# Tuning a minibinder against a TetR family protein

The target is a protein from Nocardia africana belonging to the TetR family of bacterial transcription regulators. The sequence used here may be just one domain of it.

Target sequence: MVTTAVQLADREGLAAATLPKIAAALSVTPMSIYRHIGSKNELLGLMSDAGMGAPPELPSGSWRSMLRAWALAQLERHRARPWLTQLPITGPPNGPNTVAWMDAGLRALRDTALDWPAKVGAIMVVSG

Starting minibinder, 81 residues: SFSYAALQLALALIRHAREPGAEEAVKEELRLIRDNNPEISDEEYRDLLSAIESFFEKVGGNPEKITVDDILDFLEKVFFS

Predicted starting complex, target first:
């Protein structure tokens, strides 16, 4: 069902990814979808995670070159699926791809002398 | 600690970068950060202030012109020197 929602957003824009239209595409009732996702905001979070996909493998190099590649990869994902920028930020990251993107950014900084809070701050700035 | 102060500054940059008067707002946050973190030396404070000024000089007050390299330059000044 999340895949169907992503495909609908890709074809017709984020506004088209409504519960009635997703349900119609799956030949089920909208209530059936609510049993699986709980809320529209939860669906949007799942769509963000699925739409971003897994991070690419970053080339080995300096922290600067790896973090550049990480940032450019994020920008390309938003270019490929512009509706990703329209999604509201409603809570902490949740989902395997979202965690993988965070992990990839932190790994770009692993050989630096930065402590954990500094590494988190650096990726937040790059993402922002 | 300096790492905590650097994190707070990075968050201030994110919060204010797309607002009018962004440079002044980030500088004000830096003053508050120093006030709350007395272990920050005068040299460290000046380095942070220089990083803010260098970032906004390149951006020129137009947040649409912020590049990945501008952000990386800022991070390098703040966290690595």
């Amino acid at each position: 069902m999340v895949t169907t929602a992503v495909q609908l957003a890709d074809r017709e824009g984020l506004a088209a990814a409504t519960l009635p239209k997703i349900a119609a595409a799956l030949s089920v009732t909208p209530m059936s979808i609510y049993r699986h996702i709980g809320s529209k905001n939860e669906l949007l979070g799942l769509m963000s995670d699925a739409g971003m996909g897994a991070p690419p493998e970053l080339p080995s190099g300096s922290w600067r070159s790896m973090l550049r590649a990480w940032a450019l990869a994020q920008l390309e994902r938003h270019r490929a699926r512009p509706w990703l920028t329209q999604l509201p930020i409603t809570g902490p990251p949740n989902g395997p791809n979202t965690v993988a993107w965070m992990d990839a950014g932190l790994r770009a900084l692993r050989d630096t002398a930065l402590d954990w809070p500094a590494k988190v701050g650096a990726i937040m700035v790059v993402s922002g | 600690s300096f790492s905590y102060a650097a994190l707070q500054l990075a968050l201030a940059l994110i919060r204010h970068a797309r607002e009018p008067g962004a440079e002044e707002a980030v500088k004000e946050e830096l003053r508050l950060i120093r006030d709350n973190n007395p272990e920050i030396s005068d040299e460290e404070y000046r380095d942070l202030l220089s990083a803010i000024e260098s970032f906004f000089e390149k951006v020129g007050g137009n947040p649409e012109k912020i590049t990945v390299d501008d952000i990386l330059d800022f991070l390098e000044k703040v966290f690595f020197s």

The site is mostly helical. One stretch of the target presents W63, R64, L67 and R68, and another runs from T112 to G128, including the nonpolar P117, M124, V125 and V126. The binder faces them with helices 1 and 4.

All structures and binding outcomes here come from computation, not measurement. Each candidate is built on the best design so far and compared with it.

## D69E

What does a longer acid in helix 4 do?

Prediction: D69E makes no appreciable difference. Both aspartate and glutamate form salt bridges with target R64 and R68, whose flexible side chains can presumably accommodate either length. The starting design stays.

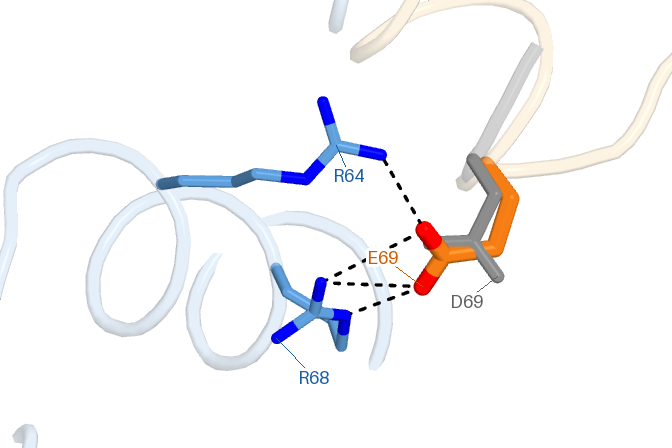
D69E beside target R64 and R68, with the old side chain gray, the new one orange and target residues blue. Dashes in these pictures mark polar contacts in a single prediction; the text counts only contacts that most of the models share.

## E76D

And a shorter acid further along that helix?

Prediction: E76D scores about level and is not adopted. Binder E76 rests against target W63 and pairs with R64. The aspartate version cannot be placed reliably on the target, so whether those contacts survive is unclear.

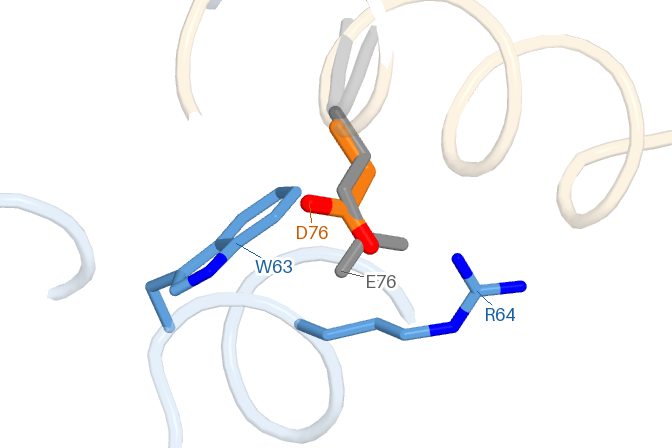
E76D with target W63 and R64.

## L13F + L75A

What happens when helix 1 gains bulk and helix 4 loses some?

Prediction: L13F + L75A is predicted to bind far more tightly and becomes the best design so far. Binder L13 only grazes target V125, whereas F13 lies against it. A75 gives up the leucine's steady contacts with target A122 and V125.

Binder S3, L7 and A10 also gain contacts with target P117, V120 and G121, respectively. Perhaps the smaller residue lets the binder settle closer while the ring adds nonpolar surface, but the two effects cannot be separated.

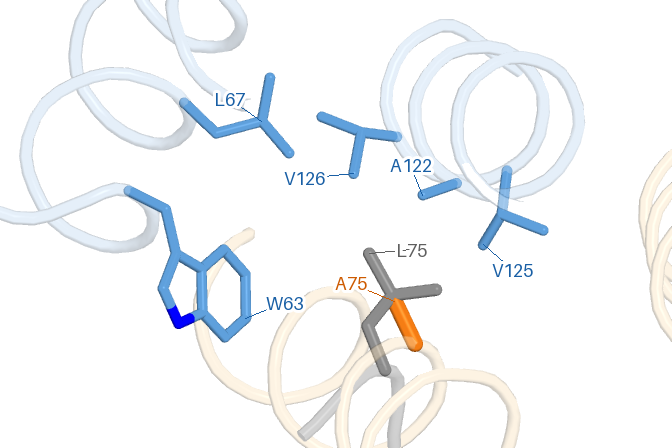
L75A among target W63, L67, A122, V125 and V126.

## S3Y

How does an aromatic ring fare at the start of helix 1?

Prediction: S3Y scores far below the best design so far and is dropped. Binder S3 hydrogen-bonds to target D115 and touches P117. With tyrosine, no dependable bound arrangement emerges. Its hydroxyl sits much farther from the backbone, so it may be unable to reproduce serine's close fit.

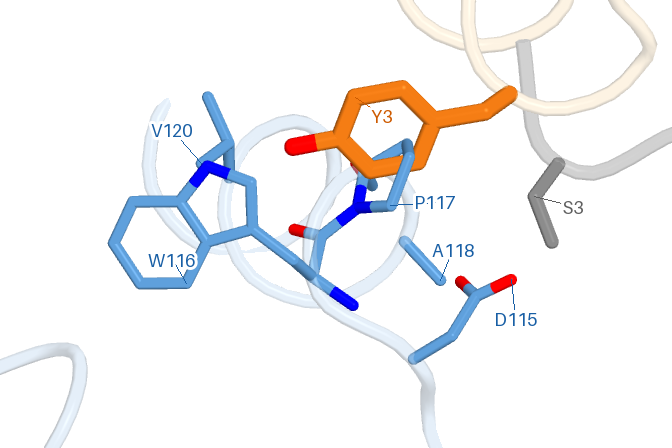
S3Y laid onto the earlier design's pose, near target D115, W116, P117, A118 and V120.

## L11K

What if a leucine on helix 1 becomes charged?

Prediction: L11K is predicted to boost binding and is carried forward. Both side chains lean on target M124, and binder V68 gains a contact with target L72. Lysine's hydrocarbon stem can plausibly cover the methionine while its charge faces water, though that does not fully explain the gain.

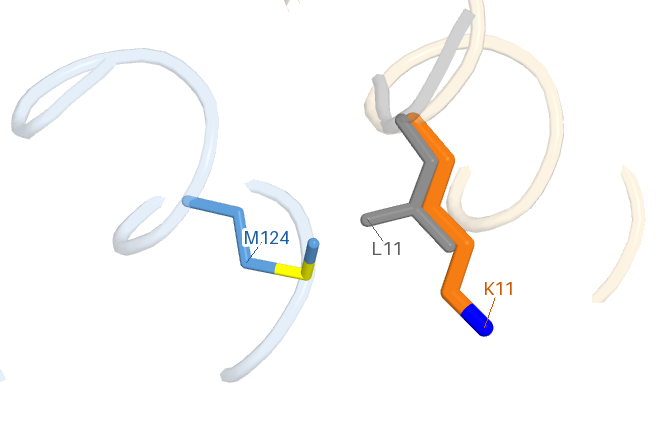
L11K next to target M124.

## E76R + F80W

How do a charge reversal and a larger ring play out near the binder's tail?

Prediction: E76R + F80W underperforms badly in silico and is discarded. Beforehand, binder E76 pairs with target R64, and F80 nestles against target W63, T112 and L114. Afterward, the binder's placement is uncertain. Arginine could repel R64, tryptophan could crowd its neighbors, or both.

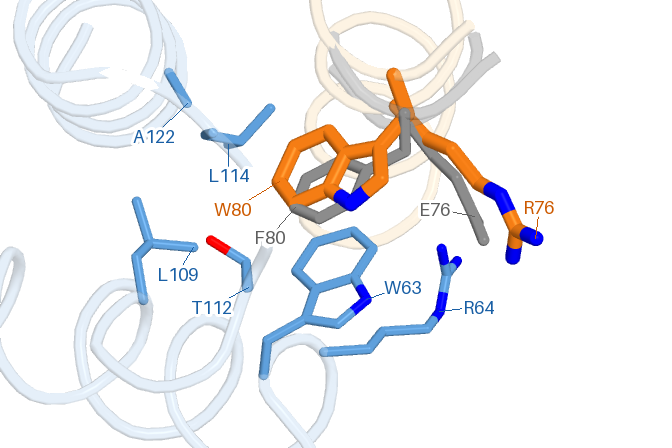
E76R + F80W near target W63, R64, L109, T112, L114 and A122.

## E19L + K77E

What comes of changing a loop residue and a helix 4 lysine?

Prediction: E19L + K77E scores above the best design so far and replaces it. Neither position holds a steady target contact before or after, and binder Y4 loses its contact with target P117. The contacts do not explain this gain.

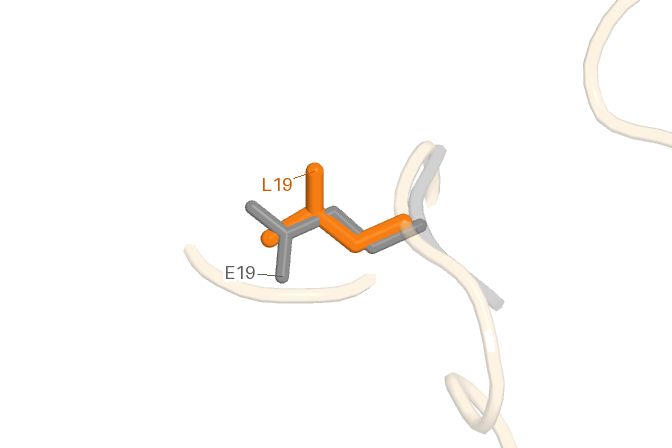
E19L, with no target residue close enough to draw.

## D69E in a new background

How does the longer acid behave in the updated binder?

Prediction: D69E again leaves the ranking essentially unchanged. The salt bridges to target R64 and R68 persist, suggesting that length matters little here. Aspartate stays.

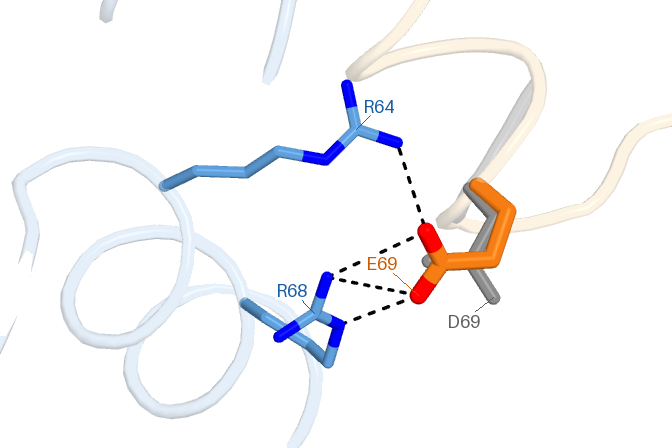
D69E with target R64 and R68.

## I14V + A25K + V26L

What follows from trimming a helix 1 residue while altering helix 2?

Prediction: I14V + A25K + V26L performs about the same in silico and is not kept. Binder I14 reaches target M124, V125 and G128, while the shorter valine retains only M124. Positions 25 and 26 make no lasting target contact in either form. The lost contacts may be dispensable, unless the other substitutions compensate.

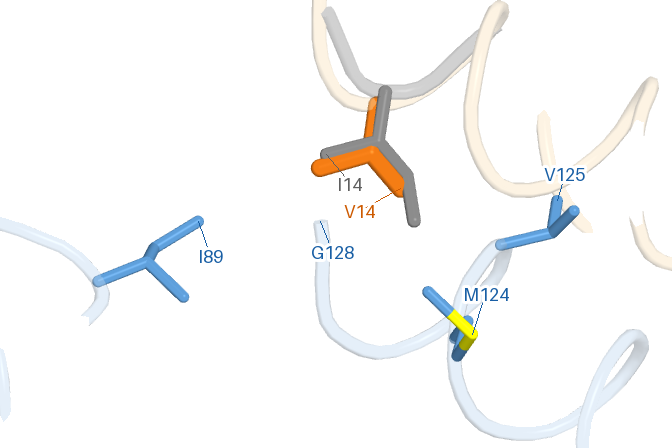
I14V near target I89, M124, V125 and G128.

## F13L + D69K + F74L

What if two rings become leucines and an acid becomes a base?

Prediction: F13L + D69K + F74L is predicted to bind far more weakly and is set aside. Binder F13 and F74 both cover target V125, and D69 pairs with target R64 and R68. The candidate has no trustworthy bound model. Reduced nonpolar coverage and charge repulsion are both plausible causes.

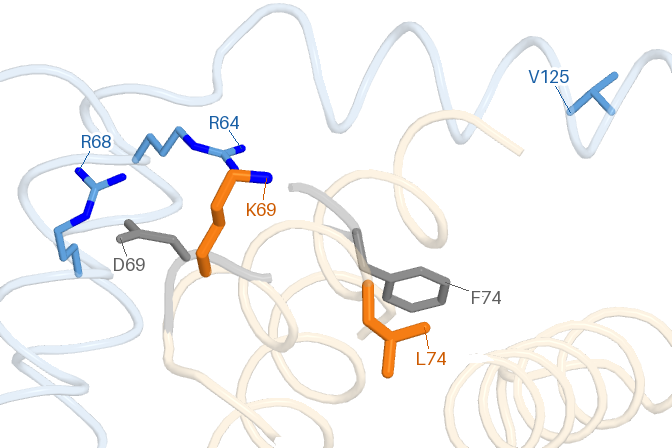
D69K and F74L with target R64, R68 and V125.

## L32K + D69E + I71R

How does the design respond when two nonpolar residues turn basic and the acid lengthens?

Prediction: With L32K + D69E + I71R, the modelled interface improves, and all three are carried forward. Binder R71 keeps isoleucine's contacts with target V125 and V126 and adds a hydrogen bond to the V126 backbone. Arginine offers a nonpolar stem and a hydrogen-bonding tip, which may suit this helix end.

E69 keeps its salt bridges and now also lies along target R68, while binder L72 gains target V126. Position 32 has no steady target contact either way. D69E alone is neutral in earlier backgrounds, but the credit here belongs to the group.

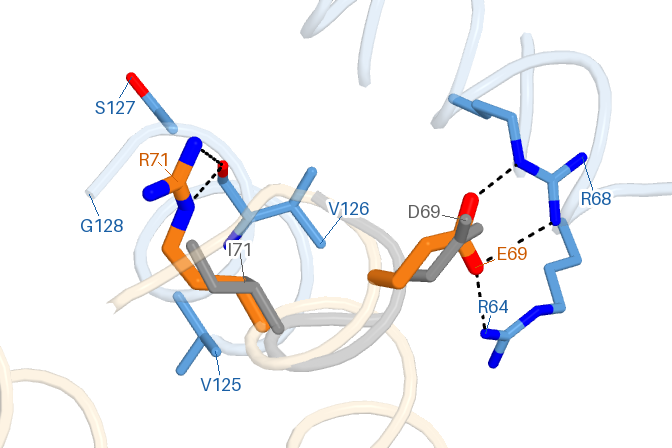
I71R and D69E with target R64, R68, V125, V126, S127 and G128.

## L7A + L49E + L72V

What is the effect of replacing three leucines?

Prediction: L7A + L49E + L72V is predicted to diminish binding and is rejected. Binder A7 keeps target P117 but loses V120. V72 retains target R64 and V126 and gains W63, but gives up L67, R68 and a backbone hydrogen bond to R64. Position 49 has no stable target contact in either form. The shorter side chains may fill the interface less well.

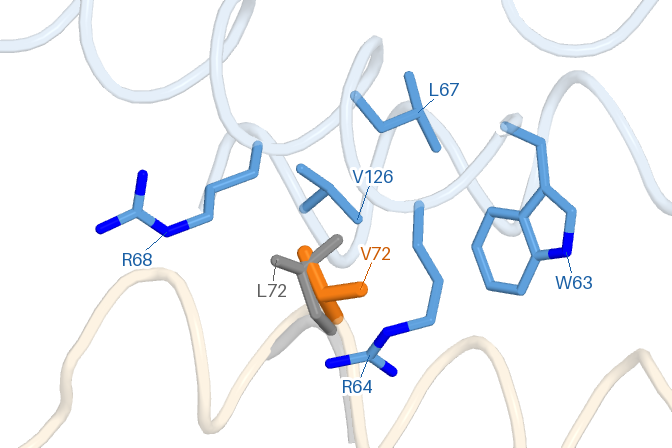
L72V among target W63, R64, L67, R68 and V126.

## I14V + E76A

What if both interface helices get a smaller side chain?

Prediction: I14V + E76A roughly ties with the best design so far, which stays. Binder V14 keeps target M124 and picks up G128. A76 still touches target W63 but cannot form the salt bridge to R64, so that bridge appears expendable in this background. Binder R71 shifts its hydrogen bond from the backbone of target V126 to that of V125.

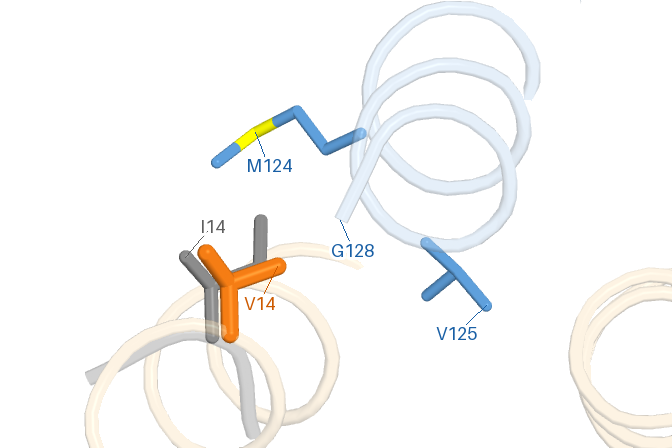
I14V beside target M124, V125 and G128.

## D73A + F74A

How do neighboring alanines in helix 4 fare?

Prediction: D73A + F74A scores far lower and is dropped. The substitutions remove the acid pairing with target R64 and a ring resting on target V125, and the resulting complex is too uncertain to interpret. Either loss could be responsible.

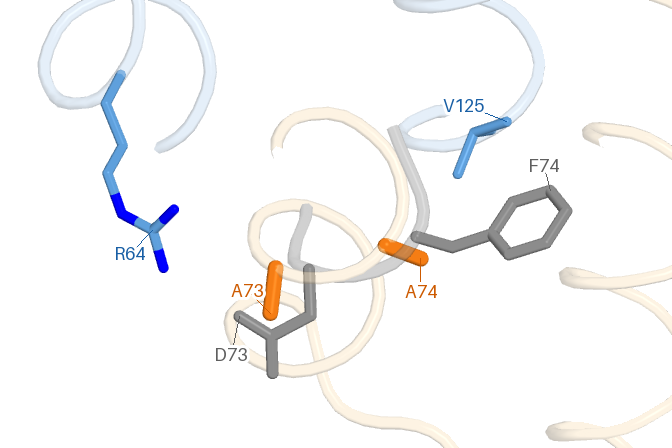
D73A + F74A with target R64 and V125.

## L7A + F79L

What happens when nonpolar residues shrink near both ends of the binder?

Prediction: Under L7A + F79L, the modelled interface deteriorates sharply, and neither is kept. Binder A7 again holds target P117 but loses V120. L79 keeps target A118, G121 and A122 but misses L114, which phenylalanine reaches.

Binder R71 trades its hydrogen bond to the backbone of target V126 for bonds to those of V125 and G128. Thinner nonpolar packing may explain the decline, though neither substitution is tested alone.

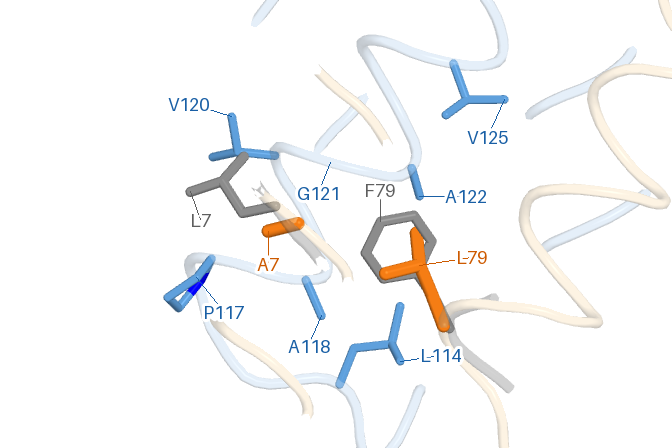
L7A + F79L around target L114, P117, A118, V120, G121, A122 and V125.

## S3A + A10T

What about moving a hydroxyl along helix 1?

Prediction: S3A + A10T falls far below the best design so far in silico and is discarded. Binder A3 loses the hydrogen bond to target D115 and only brushes D115, P117 and A118. T10 extends alanine's contact with target G121 to M124 and V125.

Meanwhile, binder F13 loses target V125, and R71's hydrogen bond moves from target V126 to V125. The missing serine hydroxyl, crowding by branched threonine, or both could be to blame.

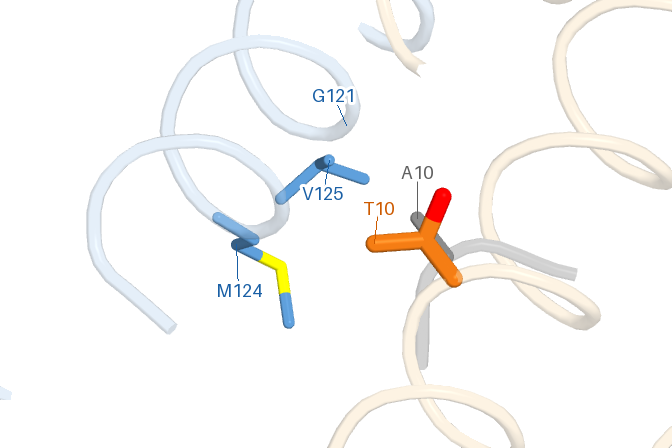
A10T against target G121, M124 and V125.

## R18S + A75Y

How does a smaller loop residue combine with a ring in helix 4?

Prediction: R18S + A75Y is predicted to weaken binding greatly and is not adopted. S18 loses arginine's faint contact with target G128. Binder A75 by now touches target V125, whereas Y75 reaches W63, L114, G121 and A122 and hydrogen-bonds to the A118 backbone.

However, binder F79 loses target L114 and G121, and R71 again switches from target V126 to V125. Tyrosine may be competing with F79 for space, so its new contacts need not mean a better fit.

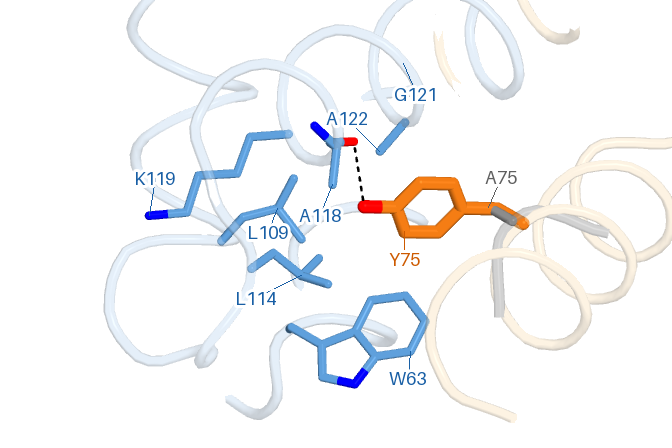
A75Y among target W63, L109, L114, A118, K119, G121 and A122.

## The resulting design

The overall best carries L11K + L13F + E19L + L32K + D69E + I71R + L75A + K77E. It scores far above the starting design, and its interface is modelled with confidence.

Final sequence: SFSYAALQLAKAFIRHARLPGAEEAVKEELRKIRDNNPEISDEEYRDLLSAIESFFEKVGGNPEKITVEDRLDFAEEVFFS

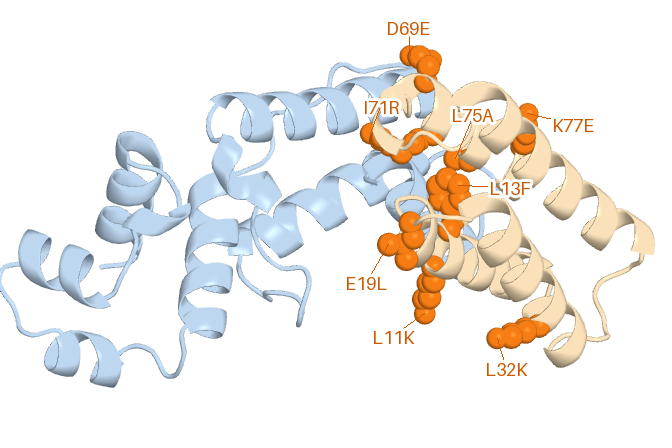
The final complex, with the target pale blue, the binder pale orange and side chains that differ from the start as orange spheres.

## What this target wants

The predictions favor nonpolar coverage with acids alongside, although most evidence comes from combined substitutions. Binder F13 and F74 cover target V125, F79 and F80 meet the patch around target L114, and L7 reaches target P117 and V120. Binder V68 and L72 lie along the target helix bearing R68.

Facing target R64 and R68, the favored designs keep acids at binder positions 69 and 73. Either acid serves at 69, while the charge at 76 seems optional. At binder positions 11 and 71, long basic residues fit, packing against target M124 and V125/V126, respectively. Position 14 appears to accept isoleucine or valine.

Elsewhere, the predictions favor small residues: serine at binder position 3 to hydrogen-bond with target D115, and alanines at 10 and 75. They argue against tyrosine at 3 and, less directly, against extra bulk at 10, 75 or 80, positive charge at 69 or 76, and trimming the large nonpolar residues at 7, 13, 72, 74 or 79.